Student: What chemical problem does this site on the HTH cro/C1-type domain-containing protein pose for a nanobody?

The target sequence is: MKLSNNLKKYRKNIGLTQAELAELVKVSRKTINTLENGLYVPSTMLSLSIAKILNLTVEDIFFIEL

The starting nanobody is: EVQLLESGGGEVQPGGSLRLSCAASGFSIRNYQLSWYRQAPGKQREWVSVILEDGETFYAESVKGRFTISRDNAKNTLYLQMSSLRAEDTAVYYCTSVGHYGRRNLLNEVYWGQGTLVTVKP

Co-folded model of the target and the binder:
């Protein structure tokens, strides 16, 4: 069981770079990169902030895989 | 037919001001997140500013304090007030809209305008 995501797809769809999204949600670009690659489980606050910027719900972006 | 039409671009001296408009047709901007992007000659497109559905605004650090994003839902128009313009602000400016649907087939529905050129003389 692991947390998976479609963050890269949705971020690119609205035209944001990793650095731009990172600036908006106040984390490092590396944090966005490791998150997109499945190497980092975001906090609840970070997940909500990302969803707000992308105009999506957390569940639209992040999901559990067994 | 959904359209976004930018206007207000032109030539301006350094330190000058311009106001860009983005008129929307075919949908109500009330339900959309709205943004400005820009692309300078030979460079990648970059995000400039966003206004969320609840009215909260965000700016790229390079424009913070100089640009103001706003919208008028009654006129179905997005604005970018630019002041203290610099040569590095020279670009084609694009407005975009992102729908808030929450439905699977309409998630993150994105529309782009055709762009308006802003030239800040060196």
């Amino acid at each position: 069981m692991k947390l998976s995501n479609n963050l890269k797809k949705y971020r690119k769809n609205i035209g944001l770079t990793q650095a731009e999204l990172a600036e908006l949600v106040k984390v490092s670009r590396k944090t966005i990169n490791t998150l997109e690659n499945g190497l980092y489980v975001p906090s609840t606050m970070l997940s909500l902030s990302i969803a707000k910027i992308l105009n999506l719900t957390v569940e639209d972006i992040f999901f559990i895989e067994l | 037919e959904v359209q976004l039409l930018e206007s207000g671009g032109g030539e301006v001296q350094p330190g000058g001001s311009l106001r860009l408009s983005c008129a929307a047709s075919g949908f109500s901007i009330r339900n959309y997140q709205l943004s400005w992007y820009r692309q300078a000659p030979g460079k990648q497109r970059e995000w400039v500013s966003v206004i969320l559905e609840d009215g909260e605004t965000f700016y790229a650090e390079s424009v913070k304090g100089r640009f103001t994003i706003s919208r008028d839902n009654a006129k179905n128009t997005l604005y970018l007030q630019m002041s203290s313009l610099r040569a590095e602000d020279t670009a084609v400016y694009y407005c975009t809209s992102v729908g808030h649907y929450g439905r699977r087939n309409l998630l993150n529905e994105v529309y782009w305008g055709q762009g308006t050129l802003v030239t800040v003389k060196p």

Tutor: The site mixes leucines and an isoleucine pair with charged side chains, amides and exposed backbone, across helices and loops. A binder has to cover the greasy parts while finding partners for the polar groups it takes out of water. All structures and outcomes here are computed, with nothing measured at the bench. Numbering runs sequentially along each chain and follows no antibody scheme. Each mutant is compared with the reference, the best design so far.

Student: How does Gln33→Phe + Val98→Met + His100→Tyr fare, with the first edit in CDR1 and the others in CDR3?

Tutor: It ranks far lower than the starting design. In the reference, Gln33 hydrogen-bonds to the backbone of target Ile53, Val98 rests against target Ile14, and His100 hydrogen-bonds to target Asn55. The mutant cannot be placed reliably on the target. Extra bulk and lost polar bonding may both matter, but no single edit can be blamed.

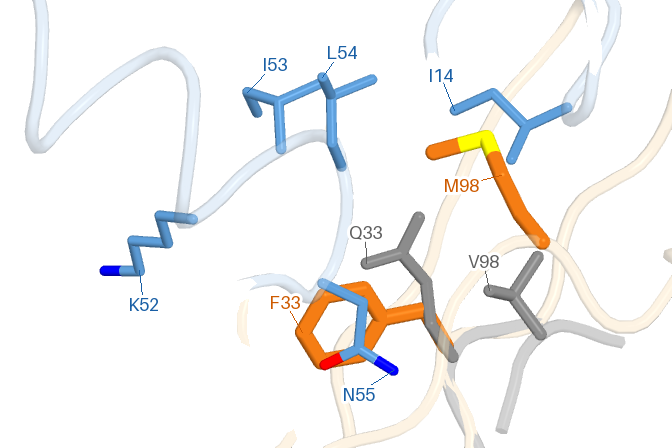
Val98→Met and Gln33→Phe are overlaid on the reference pose near target Ile14, Ile53 and Asn55, with old side chains gray, new ones orange and target residues blue. Here and below, any dashes link polar atoms that lie close in one sampled model; only those that persist from model to model count as bonds in the text.

Student: What about Val98→Phe alone?

Tutor: The calculation disfavors it. Valine packs against target Ile14 while its backbone hydrogen-bonds to target Asn55. Phenylalanine touches both, plus target Leu54, but the hydrogen bond goes, as does the one from binder Asn108 to the Leu54 backbone. The ring probably gains contact at the cost of displacing CDR3.

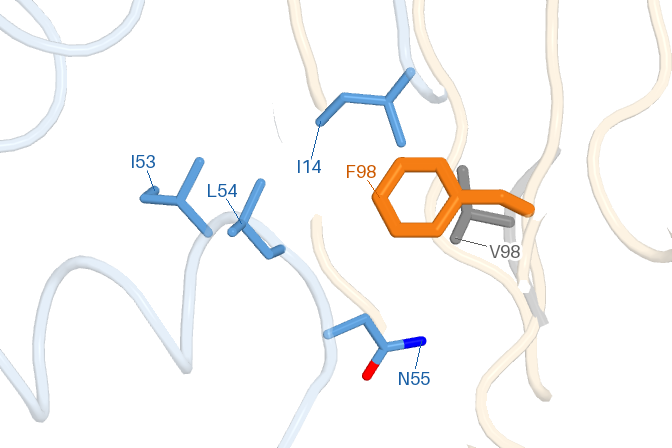
Val98→Phe is shown with target Ile14, Ile53, Leu54 and Asn55.

Student: And Val110→His, further along CDR3?

Tutor: That mutant is strongly disfavored. Val110 lies against target Asn13 and Ile14, whereas histidine leaves no trustworthy arrangement of the complex to inspect. A larger, polar ring plausibly fits poorly where a compact hydrocarbon meets the isoleucine.

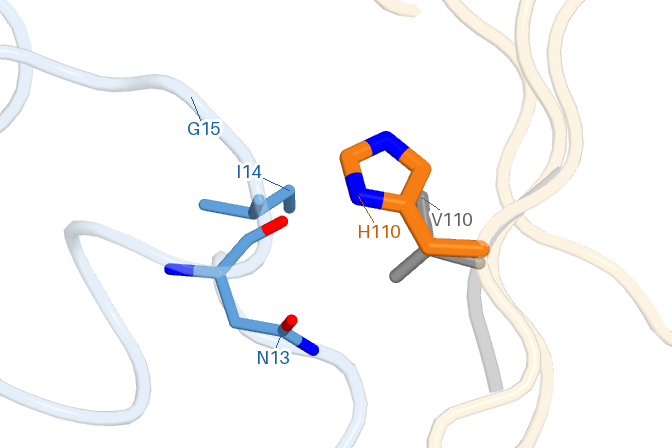
Val110→His appears beside target Asn13, Ile14 and Gly15.

Student: What does Leu52→Tyr do in CDR2?

Tutor: It ranks much lower. Binder Leu52 leans on target Lys52, whose long carbon chain offers a nonpolar surface despite its charged tip. With tyrosine the docking becomes uncertain, so crowding by the ring is only a guess.

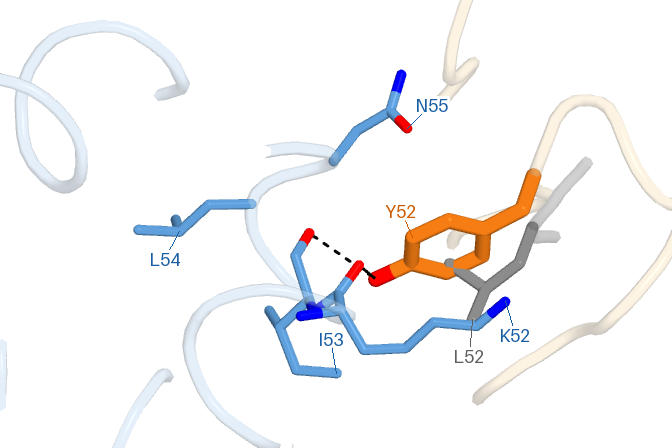
Leu52→Tyr is drawn with target residues Lys52 through Asn55.

Student: How about Gln33→Asn?

Tutor: This is strongly favored and becomes the reference. Asparagine keeps the amide on a chain one carbon shorter. It retains glutamine's hydrogen bond to the target Ile53 backbone and its packing against target Asn55, and it also bonds to the backbone of target Lys52. The shorter reach seems to suit this stretch of main chain.

Nearby, the backbone of binder Asn31 gains a bond to target Asn55 as that of binder Gly99 loses its own. Binder His100 now lies against target Leu56 and hydrogen-bonds to target Asp60.

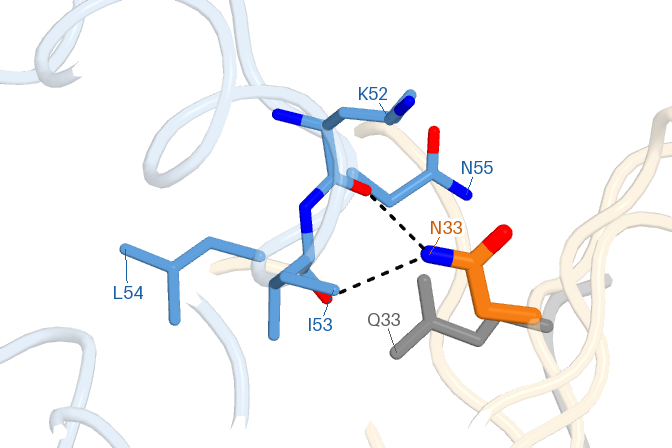
Gln33→Asn is shown alongside target Lys52, Ile53, Leu54 and Asn55.

Student: What happens with Asn33→Arg + Leu106→Glu + Asn108→Pro, spanning CDR1 and CDR3?

Tutor: The mutant ranks far lower, and its position on the target is unresolved. In the reference, Leu106 packs against target Tyr10 and bonds to it through its own backbone, while Asn108 hydrogen-bonds to target Asn13 and the target Leu54 backbone. Glutamate puts charge in place of hydrocarbon, proline removes hydrogen-bond donors, and arginine is much longer than Asn33. Any of these could be responsible.

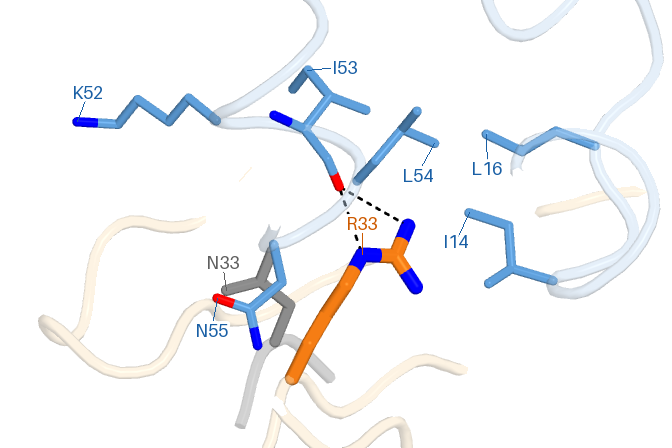
Asn33→Arg is pictured with target Ile14, Leu16 and Lys52 through Asn55.

Student: Where does Val110→Ser land?

Tutor: Far lower than the reference. Serine only grazes target Asn13 and gives up valine's packing on target Ile14. Elsewhere, binder Tyr37 loses its contact with target Leu16, and binder His100 loses its packing on target Asn55 and its bond to target Asp60. Together with the histidine result, this suggests that position 110 needs a compact, nonpolar side chain.

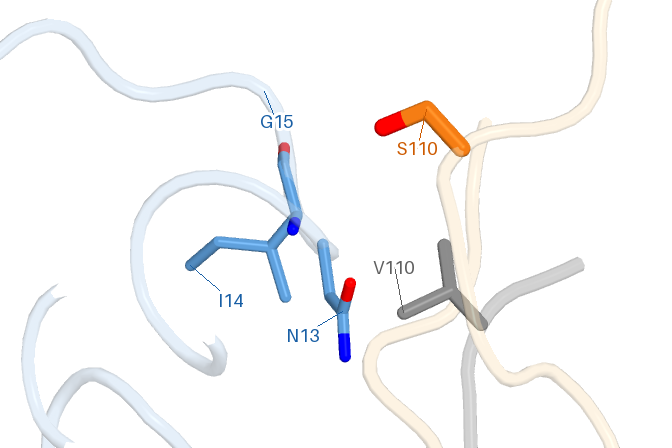
Val110→Ser is shown near target Asn13, Ile14 and Gly15, with the reference binder superimposed on the mutant's pose.

Student: What is the outcome for His100→Arg in CDR3?

Tutor: It ranks higher, so Arg100 joins Asn33 in the reference. Histidine packs against target Asn55 and Leu56 and bonds to target Asp60, while arginine merely brushes target Asn55, Thr57 and Asp60. The backbone bond from binder Leu106 to target Tyr10 also disappears. A positive charge near Asp60 might help, but no salt bridge is seen, and the contacts do not explain the gain.

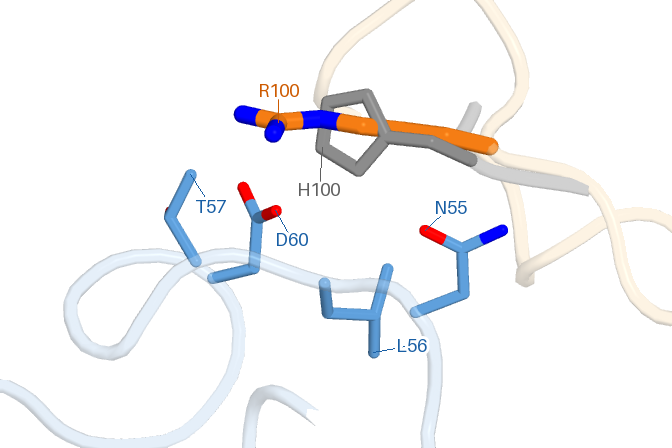
His100→Arg appears with target Asn55, Leu56, Thr57 and Asp60.

Student: And Glu56→Asp in CDR2?

Tutor: It ranks about level, and the reference keeps Glu56. Either acid forms a salt bridge with target Lys52, and in the mutant binder Asp54 pairs with that lysine too. The flexible lysine can presumably accommodate either length.

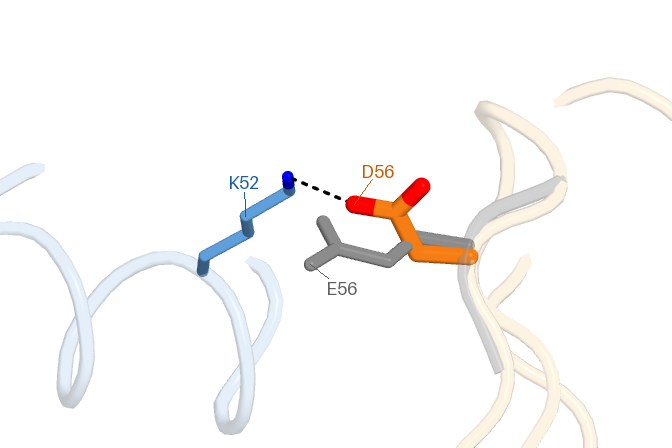
Glu56→Asp is drawn next to target Lys52.

Student: What comes of Val98→Ala?

Tutor: The calculation disfavors it heavily. Alanine keeps the backbone bond to target Asn55 but no longer reaches target Ile14. Binder Leu107 also loses its packing on target Tyr10, and binder Asn108 its bond to the target Leu54 backbone, though binder Asp54 gains a salt bridge to target Lys52. With both alanine and phenylalanine ranking lower, valine's intermediate size appears to fit.

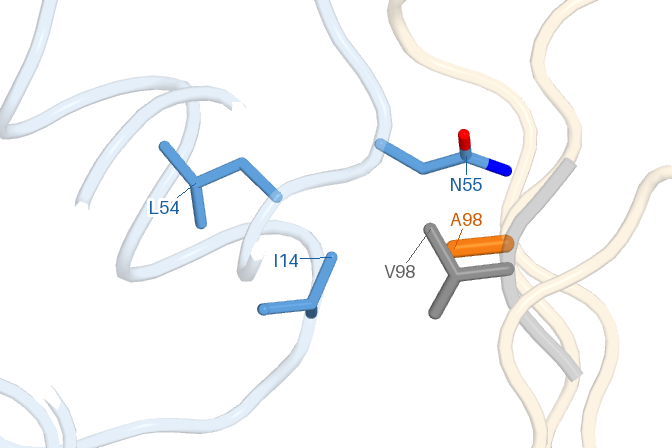
Val98→Ala is shown with target Ile14, Leu54 and Asn55.

Student: How does Leu52→Phe compare?

Tutor: It ranks far lower. The ring keeps leucine's contact with target Lys52 and extends to target Ile53, but binder Phe58 loses its own packing on Ile53. The salt bridge from binder Asp54 appears again without rescuing the mutant. The new ring may compete with Phe58 for space, and the tyrosine result also argues against aromatic bulk here.

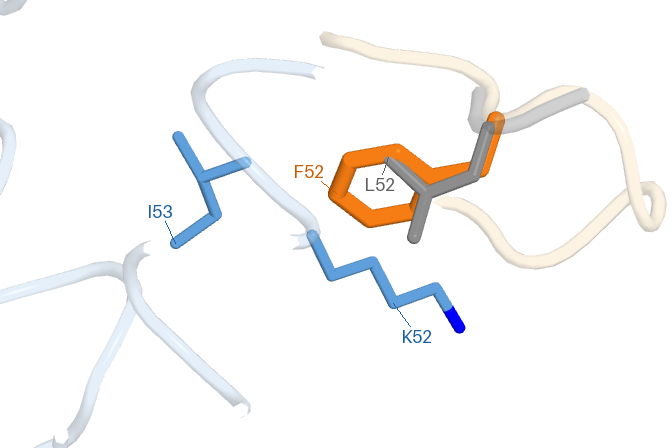
Leu52→Phe is pictured beside target Lys52 and Ile53.

Student: What about Asn108→Asp?

Tutor: It is strongly disfavored. Asn108 bonds to target Asn13 through both backbone and side chain, bonds to the target Leu54 backbone, and rests on target Leu56. Aspartate keeps only a glancing contact with Asn13. Although similar in shape, its side chain cannot donate a hydrogen bond to a backbone carbonyl, and its charge is costly to bury, which likely accounts for the drop.

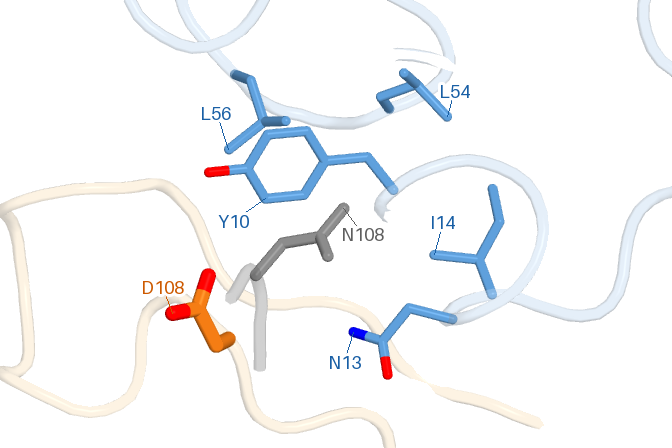
Asn108→Asp appears among target Tyr10, Asn13, Ile14, Leu54 and Leu56.

Student: And Asn33→Ser + Arg100→Ile + Asn108→Ser?

Tutor: That combination ranks much lower and yields no dependable complex. Serine may be too short to reach the target backbone as Asn33 and Asn108 do, and isoleucine removes the charge near target Asp60. Their separate effects cannot be told apart.

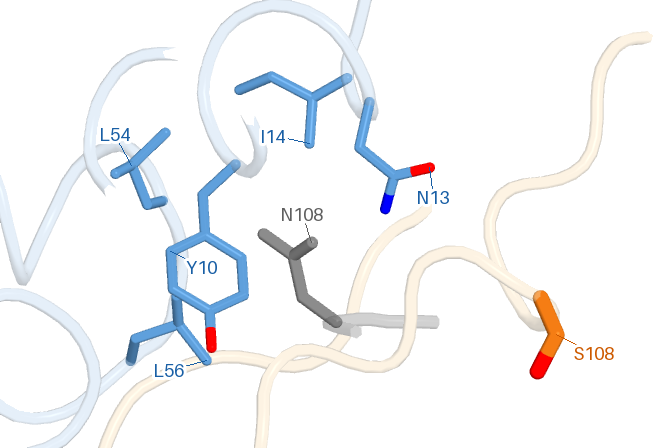
Asn108→Ser is overlaid on the reference pose near target Asn13, Leu54 and Leu56.

Student: How does Glu53→Thr + Tyr101→Pro + Asn105→Gly do, with the first edit in CDR2 and the others in CDR3?

Tutor: The calculation favors it, and all three edits enter the reference. Binder residue 53 only skims target Asn55, before and after. Tyr101 and Asn105 have no consistent target contact, whereas Pro101 packs against target Leu56 and Gly105 lightly touches target Lys9 and Tyr10. Binder Asn108 trades its side-chain bond to target Asn13 for one to the target Asn55 backbone.

Proline restricts a loop and glycine permits unusual turns, so CDR3 may settle more comfortably. Still, the credit belongs to the set as a whole.

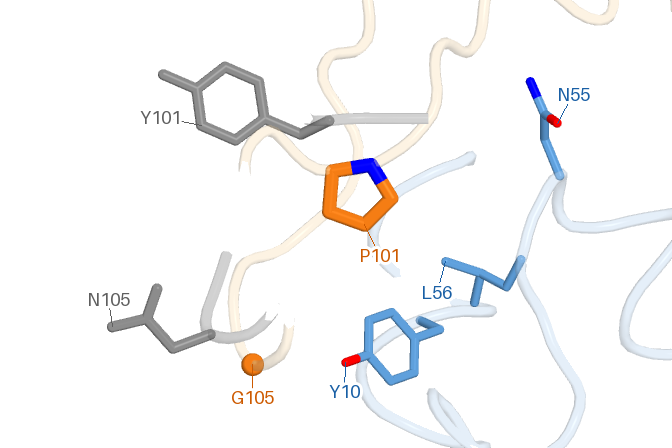
Asn105→Gly and Tyr101→Pro are shown with target Tyr10, Asn55 and Leu56.

Student: What does Asn33→Asp do?

Tutor: It ranks far lower. Aspartate still lies against target Asn55 but loses the bonds to the backbone of target Lys52 and Ile53. New links from binder Asp54 to target Lys52 and from binder Arg100 to target Asn55 do not compensate. As at position 108, the amide's ability to donate hydrogen bonds seems to matter.

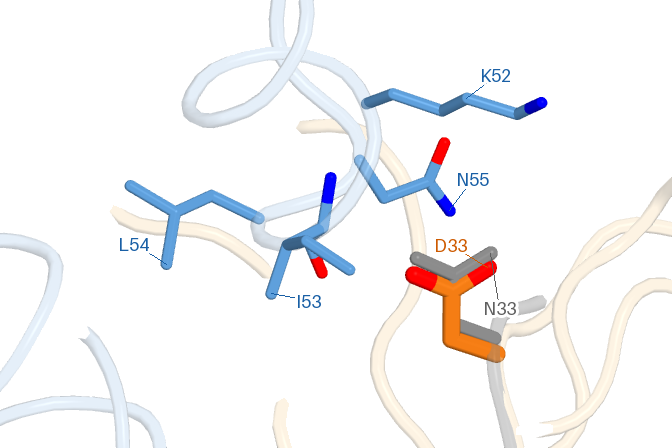
Asn33→Asp is drawn with target residues Lys52 through Asn55.

Student: How about Tyr59→Ser in CDR2?

Tutor: The ranking is essentially unchanged, and Tyr59 stays. Either residue makes only marginal contact with target Glu23, so the ring probably adds little to the interface.

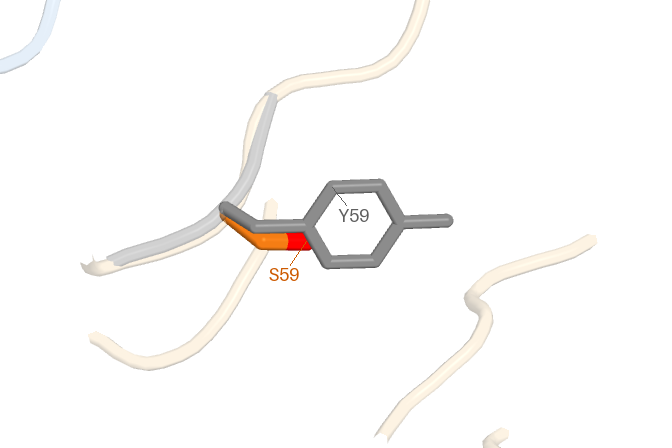
Tyr59→Ser is shown with no target residue close enough to draw.

Student: And Asn33→Ala?

Tutor: It is disfavored by a wide margin. Alanine loses the bonds to the backbone of target Lys52 and Ile53 and scarcely reaches target Asn55. Since it is uncharged, this supports the idea that aspartate suffers from missing hydrogen bonds and not solely from its charge.

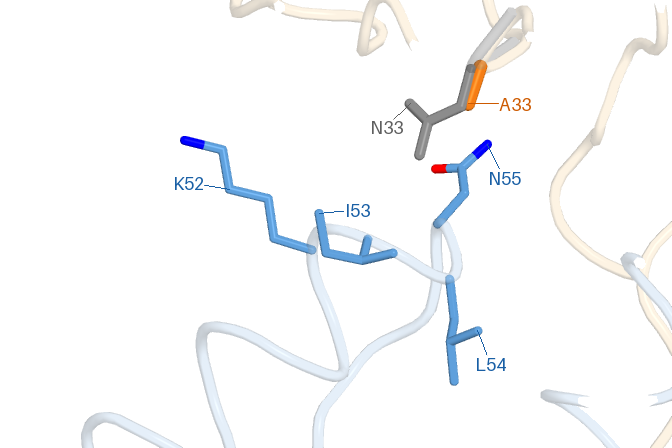
Asn33→Ala appears beside target Lys52, Ile53, Leu54 and Asn55.

Student: Which design ranks highest overall?

Tutor: The one carrying Gln33→Asn + Glu53→Thr + His100→Arg + Tyr101→Pro + Asn105→Gly. It ranks far higher than the start, and its interface is predicted with confidence.

Its sequence is: EVQLLESGGGEVQPGGSLRLSCAASGFSIRNYNLSWYRQAPGKQREWVSVILTDGETFYAESVKGRFTISRDNAKNTLYLQMSSLRAEDTAVYYCTSVGRPGRRGLLNEVYWGQGTLVTVKP

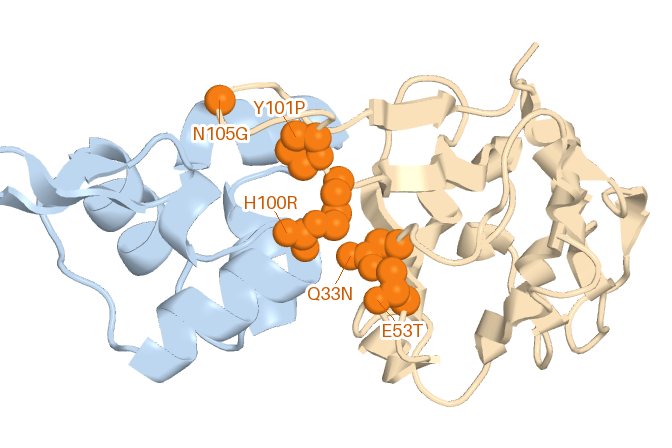
The whole final complex is shown with the target pale blue, the binder pale orange and the side chains that differ from the start as orange spheres.

Student: So what does this target want from a binder?

Tutor: The predictions favor short, neutral amides at binder positions 33 and 108, where asparagines bond to the target backbone from Lys52 to Asn55. They favor moderately sized aliphatic side chains, with Val98 and Val110 against target Ile14 and Leu52 against target Lys52. Either acid serves at binder position 56. Arginine is preferred to histidine at 100, and Thr53, Pro101 and Gly105 are favored as a group.

Binder Tyr37, Trp47 and Phe58 cover the patch around target Leu16, Leu24 and Ile53 in the modelled complex, though no mutant tests them. The things to avoid, by these predictions, are aromatic rings at binder positions 52 and 98, alanine at 33 or 98, polar side chains at 110, and aspartate in place of Asn33 or Asn108.